# Mutating an antibody Fv against an archaeal acylphosphatase

The target was an acylphosphatase from an unclassified Candidatus Micrarchaeota.

Target sequence: MACKRFVFEGRVQGVCFREKAARVARELGVKGWVRNLSGGGVECVVEGDAGEFLERVKNLSFPVRVDRVTQQDCAPERFDGFKVRASK

Starting Fv, with VH and VL each numbered sequentially: VH: QVQLQESGPGLVKPSETLSLTCTVSGGSSSSSVYHWGWIRQPPGKGLEWIGSIYYNGYADYNPSLKSRVTISVDTSKNQFSLKMNSMTAADTAVYYCAREELTPVNPNIFEYVLVLKYWGQGTLVTVSS VL: QSALTQPPSVSGAPGQRVAISCTGSSANIGTNNPVHWYQQLPRTAPKLLIYGNNGRASGVPDRFSGSQSGTSASLVITGLQPEDEADYFCQSYDSSLGGYVFGTGTKVTVL

This is the structural model for those sequences.
């Protein structure tokens, strides 16, 4: 299964971003995880329909504001659902 | 292709309130995924961001203007509006509306950035008695 | 209101290279906020030219390029053409302002 890593930047911490992203992931049936980064961004790793996940998450409603997204392929992992991980 | 058109009075008296409307046409312009901005440019000068609004009615404002600016959206009409109180001669400018969208960076397709992608043609507002 | 500094003007003959600097601070360009560039032809609205530091907008020729380093950005026009005569503005997000800031603008003159 292909795996994508996203980093979201903007007003993405302290605005329920991780909770909203996890809900999107569960609605789409994608696996992976989400966590805050110490630099102020949010990191997601997604296995499944990463394109639709990105479309939904980059357009989350106020107070979330996504100013920048980077993505890259990631190494395969074993995922059991979609989890919120501890901050890095 | 999306098009934006500003409308409103070209002349406003000092101390009065400016009211402008941006009408959005073409494409999926009523989508809740876009932000909508107002920017102004005094004649012969640079650009100043006034504020931006989400579909759900929340807005971010330039702090220097926040006390006298209100931006609103009417999704049923594909319109968003600017009201600016207590106009002075210093507010004489061309006023632009714009659509903000996350846009993939070319040639780096692995990055998206939020940008003022589509602009209206602008409307000149003169503040004079 | 503008927090980004640009030279007021630059000029070049057709075919030459010109560069436009955009100098910011740690509150905007220096916090990894992407830089965008707009071209404004005389008596027209600004048009997106470069975004995300180095991405070209649709229809923009490859003689336009952008870059960012530290707290500054640069727009380069190679093979300068008469139709490139315009005002150019950089723009970034400023975290201390909580909003967008534009550059002071640069008029490009083609000799």
């Amino acid at each position: 299964m292909a795996c994508k890593r996203f980093v979201f930047e903007g007003r993405v911490q302290g605005v329920c971003f991780r909770e909203k992203a996890a809900r999107v992931a569960r609605e789409l049936g994608v696996k992976g995880w989400v966590r805050n980064l110490s630099g102020g961004g949010v990191e997601c790793v997604v296995e499944g329909d990463a394109g639709e996940f990105l479309e939904r998450v980059k357009n989350l409603s106020f107070p979330v504001r996504v100013d920048r997204v980077t993505q890259q392929d990631c190494a395969p992992e074993r995922f059991d659902g979609f989890k919120v991980r501890a901050s890095k | 292709q999306v098009q934006l058109q500003e409308s409103g009075p070209g002349l406003v008296k000092p101390s009065e309130t400016l009211s402008l409307t941006c009408t959005v046409s073409g494409g999926s312009s009523s989508s809740s995924v876009y932000h909508w901005g107002w920017i102004r440019q005094p004649p012969g000068k640079g650009l100043e961001w006034i504020g931006s609004i989400y579909y759900n009615g929340y807005a971010d404002y330039n702090p220097s203007l926040k006390s006298r600016v209100t931006i609103s959206v009417d999704t049923s009409k594909n319109q968003f509006s600017l009201k600016m109180n207590s106009m002075t001669a210093a507010d004489t400018a061309v006023y632009y509306c714009a659509r903000e969208e996350l846009t993939p960076v070319n040639p780096n397709i692995f990055e998206y950035v939020l940008v003022l992608k589509y602009w209206g043609q602008g409307t000149l507002v003169t503040v004079s008695s | 209101q503008s927090a980004l500094t640009q030279p007021p003007s630059v000029s070049g003959a057709p075919g030459q290279r010109v560069a436009i600097s955009c100098t910011g601070s740690s509150a905007n360009i220096g916090t990894n906020n992407p830089v965008h560039w707009y071209q404004q032809l005389p008596r027209t609205a600004p048009k997106l030219l470069i975004y995300g530091n180095n991405g070209r907008a649709s229809g923009v020729p490859d003689r336009f390029s952008g870059s960012q380093s530290g707290t500054s950005a640069s727009l380069v026009i190679t093979g300068l053409q008469p139709e490139d005569e315009a005002d150019y503005f950089c723009q970034s997000y400023d975290s201390s302002l909580g909003g967008y800031v534009f550059g002071t603008g640069t008029k490009v003159t083609v000799l």

Nothing here was tested at the bench: all structures and effects on binding are a model's predictions.

## Design 1: VH F110Q

VH F110Q, in CDR-H3, was predicted to stabilize the complex. The phenylalanine had rested against Q71, on a strand of the target, while the two residues' backbones formed a hydrogen bond. Glutamine kept that bond and gave up the side-chain packing. The ring was apparently dispensable, and a polar residue may be more comfortable beside the target's glutamine. This design became the parent sequence.

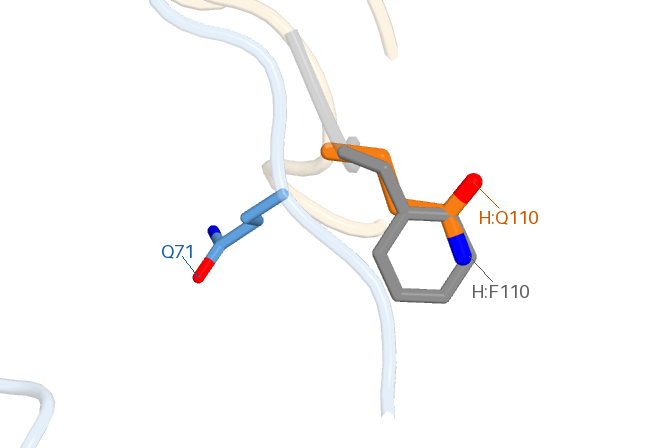
VH F110Q beside target Q71, with the old side chain in gray, the new one in orange and the target in blue. Only one of the repeated predictions is pictured each time, with dashes for its possible hydrogen bonds; the text counts only contacts that most of the models share.

## Design 2: VL Y93R

With VL Y93R in CDR-L3, the Fv was predicted to bind much more tightly. Tyrosine had lain against target R65 and hydrogen-bonded to it. Arginine still lay along R65, but also reached target D67 and formed a salt bridge. That charge pair probably outweighed both the nearby positive charge of R65 and a lost contact between VH V113 and target R68. The mutation was carried forward.

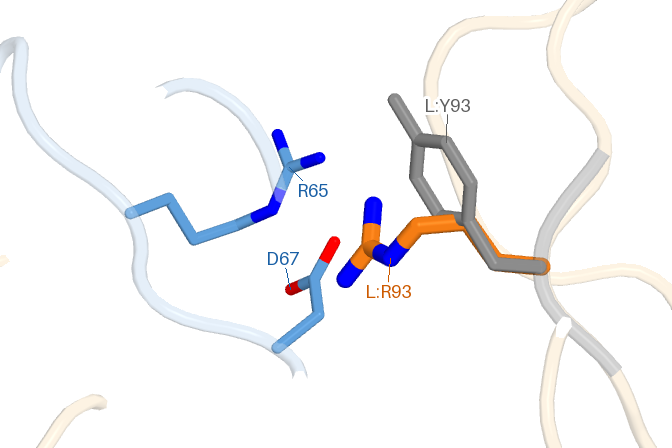
VL Y93R with target R65 and D67.

## Design 3: VH S32D/V33L and VL R93S

The combination of VH S32D/V33L and VL R93S was predicted to destabilize the complex. Serine at VL 93 only grazed target D67, so the salt bridge disappeared, although the backbone of VL G98 gained a hydrogen bond to target R65. In CDR-H1, VH L33 made less contact with target N59 than valine had, and VH 32 had no lasting contact before or after. The missing salt bridge is a likely cause, but the mutations were not separated. The parent sequence stayed.

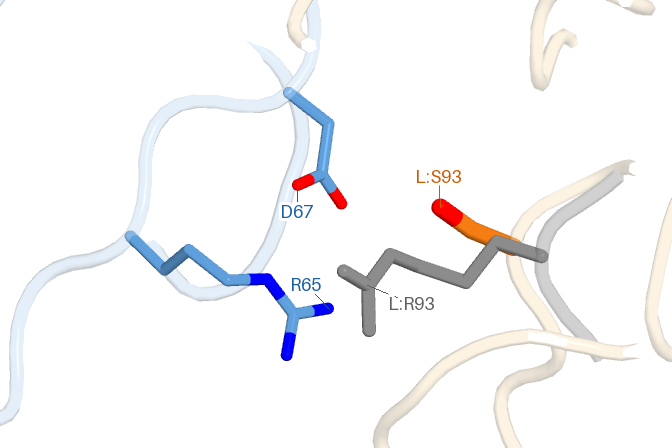
VL R93S with target R65 and D67.

## Design 4: VH Y112P

VH Y112P was predicted to bind far more weakly and was dropped. This CDR-H3 tyrosine had touched target L54 and V69 and paired with the backbone of V69. The variant could not be placed reliably on the target, so its contacts are unknown. Proline has no backbone NH and fits poorly in strand-like pairing, which could explain the loss.

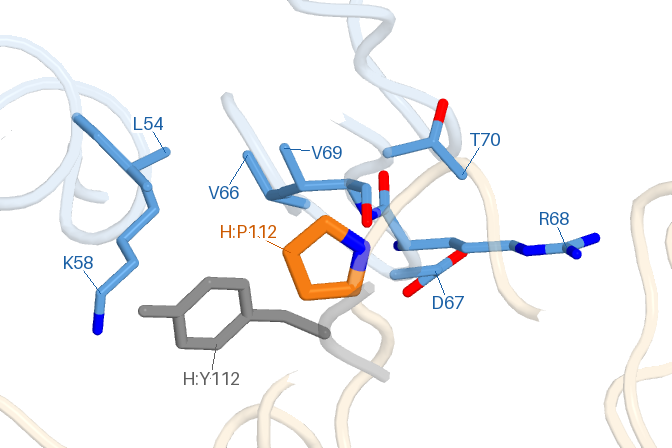
VH Y112P laid onto the earlier design's pose, near target L54, K58 and V69.

## Design 5: VH V33S/L102I/L114I

A large destabilization was predicted for VH V33S/L102I/L114I, and the parent sequence was kept. Before the change, VH V33 had contacted target N59, VH L102 had sat against target K58 and V66, and VH L114 had covered target R65 and D67 while bonding to the D67 backbone. No trustworthy pose emerged afterward. Isoleucine branches closer to the backbone than leucine and may have fitted CDR-H3 badly, but no single mutation can be blamed.

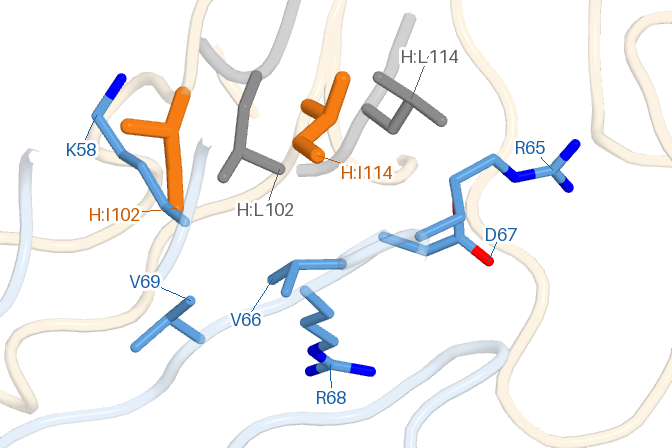
VH L114I and L102I near target K58, R65, V66 and D67.

## Design 6: VH L114N

On its own, VH L114N was predicted to destabilize the complex severely. Asparagine preserved the backbone hydrogen bond and the packing with target D67, but no longer lay against target R65. The backbone bond alone was evidently not enough. Leucine's nonpolar surface probably suits the hydrocarbon stretch of the arginine side chain better than a polar amide does. Leucine stayed.

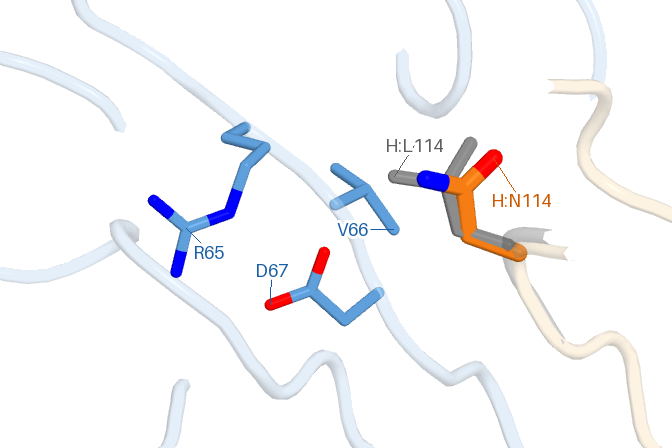
VH L114N beside target R65, V66 and D67.

## Design 7: VH Q110Y/L114M and VL N32Y

The Fv carrying VH Q110Y/L114M and VL N32Y was predicted to bind much more weakly. VH Y110 leaned on target Q71 but lost the backbone bond to it. VH M114 held on to target D67 and, like asparagine, lost R65. In CDR-L1, VL Y32 rested on target E9, where asparagine had only brushed E9 and R68.

Elsewhere, VH H35 met target R65, VH E100 formed a salt bridge with it, and VH V113 regained target R68. These additions did not rescue the design, whose losses cannot be assigned to one mutation. It was set aside.

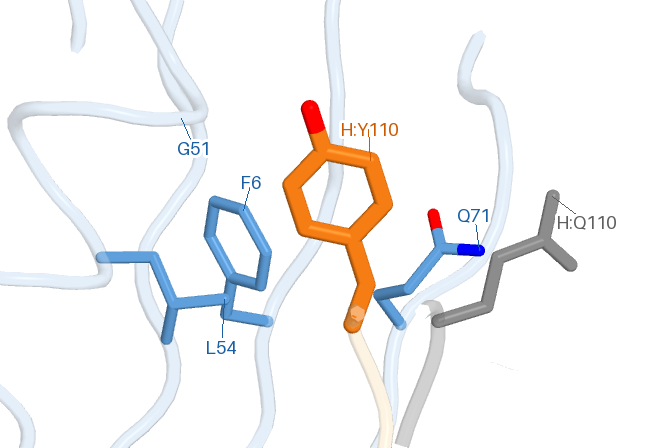
VH Q110Y near target L54 and Q71, with the old binder laid onto the new pose.

## Design 8: VH Q110S

VH Q110S was predicted to leave the stability of the complex about the same. Serine made the same backbone hydrogen bond to target Q71 as glutamine. This suggests that the position worked mainly through its backbone, with either polar side chain acceptable. The parent sequence retained glutamine.

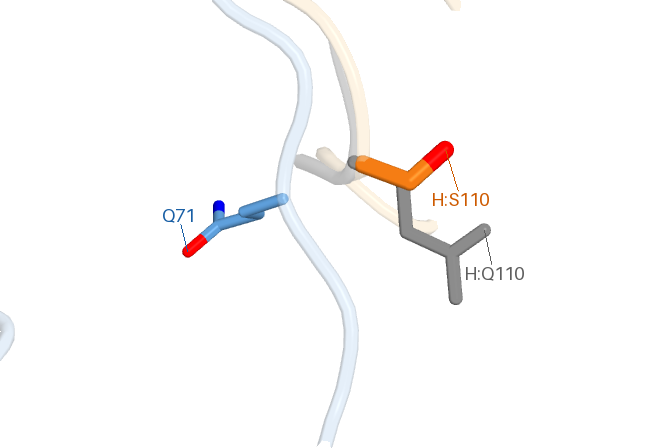
VH Q110S beside target Q71.

## Design 9: VH Y112L

Tighter binding was predicted for VH Y112L. Leucine kept both the packing and the backbone bond with target V69, while its contact on the neighboring target helix moved from L54 to K58. A compact aliphatic residue may fit between valine and the lysine's carbon chain better than tyrosine does, and unlike proline it leaves the backbone free to pair. This became the new parent sequence.

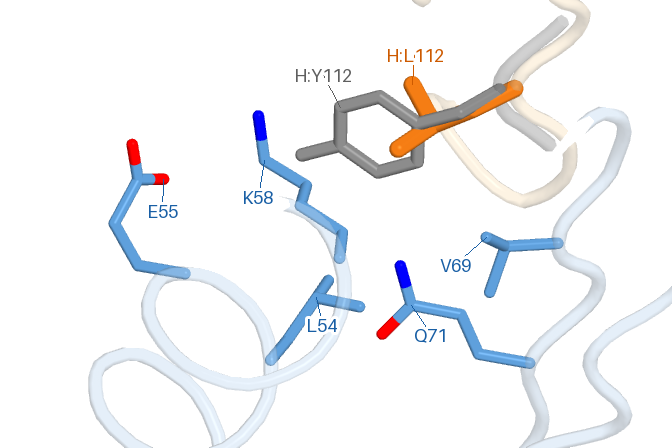
VH Y112L among target L54, K58 and V69.

## Design 10: VH V33K/L102H and VL Y100T

Together, VH V33K/L102H and VL Y100T were predicted to stabilize the complex. VH H102 stayed against target K58 and replaced leucine's packing against target V66 with a hydrogen bond to that residue's backbone. VH K33 only skimmed target E55 and N59, and VL 100, in CDR-L3, made no persistent contact as either residue. VH Q110 also settled against target Q71. The histidine's bond is a plausible contributor, though it was never tested alone. All three mutations were carried forward.

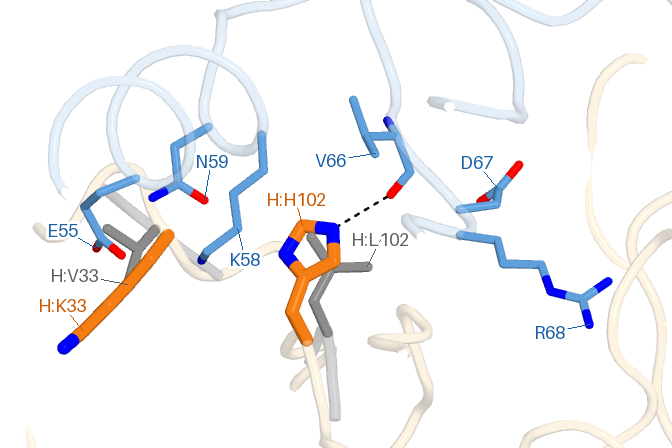
VH L102H and V33K near target E55, K58, N59 and V66.

## Design 11: VH D60E/H102K/N106S

VH D60E/H102K/N106S was predicted to bind more weakly. In CDR-H2, VH E60 kept the salt bridge to target R11 and added contact with target F62. VH K102 stayed against target K58 and traded the V66 bond for hydrogen bonds to target N59 and the K58 backbone. VH 106 remained out of steady contact, while VH K33 settled against target N59.

Although unmutated, VL R93 lost its packing and salt bridge with target D67. That loss or the missing V66 bond may have mattered most. The parent sequence was unchanged.

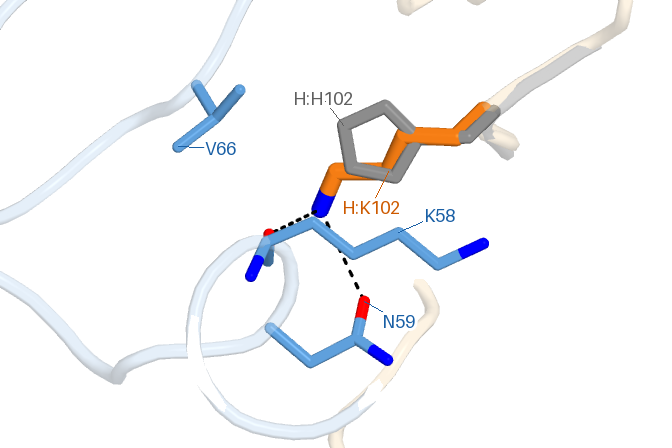
VH H102K with target K58, N59 and V66.

## Design 12: VH D60S

The single mutation VH D60S was predicted to destabilize the complex. Aspartate had formed a salt bridge with R11, in a target loop, and the neutral serine found no stable partner. VH Y54 also shifted from target R65 toward S61 and the backbone of V64. The simplest inference is that the charge pair was useful, and aspartate was kept.

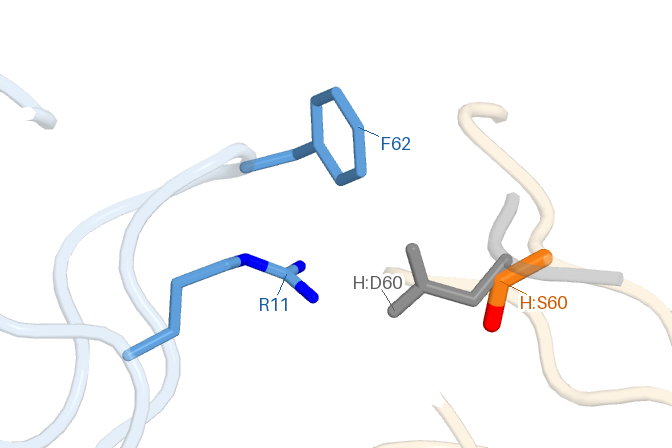
VH D60S near target R11 and F62.

## Design 13: VH S29V

Predicted binding was essentially unchanged by VH S29V. Neither serine nor valine at this CDR-H1 position held a contact with the target. VH Y55 and N56 picked up target S61, and VH D60 touched target F62, but these indirect changes brought no clear benefit. The mutation was not adopted.

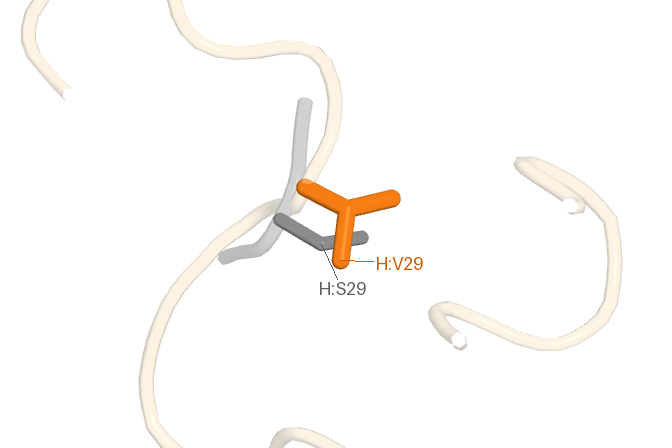
VH S29V, with no target residue close enough to be drawn.

## Design 14: VH Y54F/A59G and VL N32D

VH Y54F/A59G with VL N32D was predicted to bind about as tightly as the parent sequence, which was retained. Without its hydroxyl, VH F54 lost the hydrogen bond to target R11, but the ring stayed against target F62 and R65 and added S61. VH 59 remained at the fringe of target F62. VL D32 lost the hydrogen bonds that asparagine had by then formed with target E9 and R68. Either these bonds contributed little or the mutations offset one another.

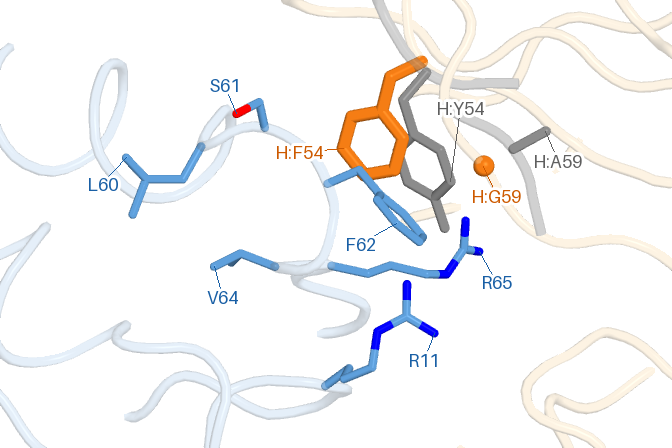
VH Y54F and A59G near target R11, S61, F62 and R65.

## Design 15: VH Y54S/L114D and VL P34M

VH Y54S/L114D plus VL P34M was predicted to destabilize the complex greatly, and was not kept. VH S54 lost the tyrosine's contacts with target R11, F62 and R65. VH D114 kept its backbone bond and gained a salt bridge to target R65, but placed a negative charge beside target D67. VL M34, in CDR-L1, touched target R68 as proline had.

Contacts also vanished between VH E111 and target T70, VH V113 and target R68, and VL N32 and target E9. The missing ring and the charge repulsion are both plausible causes.

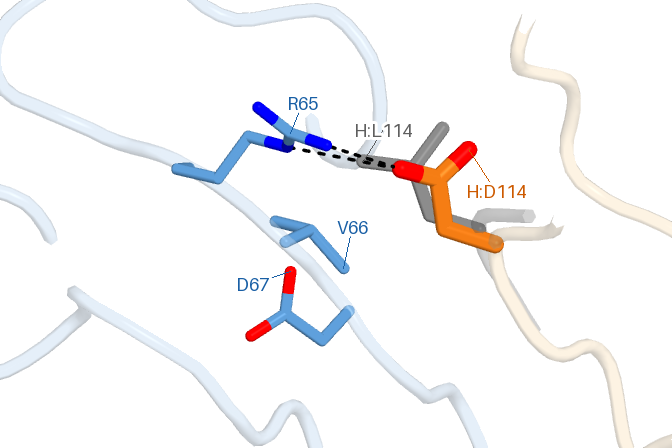
VH L114D beside target R65, V66 and D67.

## The best design

Design 10 was the best overall, carrying VH V33K/L102H/F110Q/Y112L and VL Y93R/Y100T. It was predicted to bind far more tightly than the starting Fv, with a confidently modelled interface.

Final sequence: VH: QVQLQESGPGLVKPSETLSLTCTVSGGSSSSSKYHWGWIRQPPGKGLEWIGSIYYNGYADYNPSLKSRVTISVDTSKNQFSLKMNSMTAADTAVYYCAREEHTPVNPNIQELVLVLKYWGQGTLVTVSS VL: QSALTQPPSVSGAPGQRVAISCTGSSANIGTNNPVHWYQQLPRTAPKLLIYGNNGRASGVPDRFSGSQSGTSASLVITGLQPEDEADYFCQSRDSSLGGTVFGTGTKVTVL

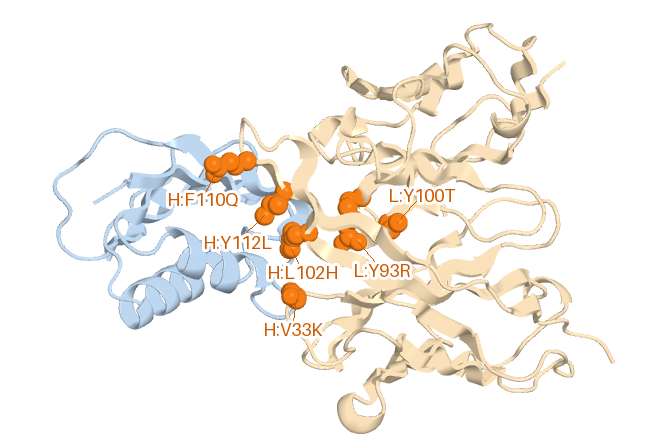
The final complex, with the target in pale blue, the Fv in pale orange and side chains that differ from the start as orange spheres.

## What this target wants from a binder

The predictions favor a CDR-H3 that runs alongside the target strand from V66 to Q71, pairing with the backbone at D67 and V69. They favor leucine at VH 114, against target R65 and D67, and leucine at VH 112, between target K58 and V69. VH 110 did well with glutamine or serine. Histidine at VH 102 offered a bond to the target V66 backbone, though its benefit was seen only in combination.

Around that strand, the predictions favor complementary charges: arginine at VL 93 for target D67, and an acid at VH 60 for target R11. The final model also paired VH E100 with target R65 and VH E111 with target R68, and set aromatic rings at VH 54 and 58 against target F62. Of those four positions, only VH 54 was mutated.

The changes to avoid, by these predictions, are proline at VH 112, removal of the charge at VL 93 or VH 60, and replacement of VH L114. Every design that altered that leucine was predicted to bind far more weakly, although only asparagine was tried alone.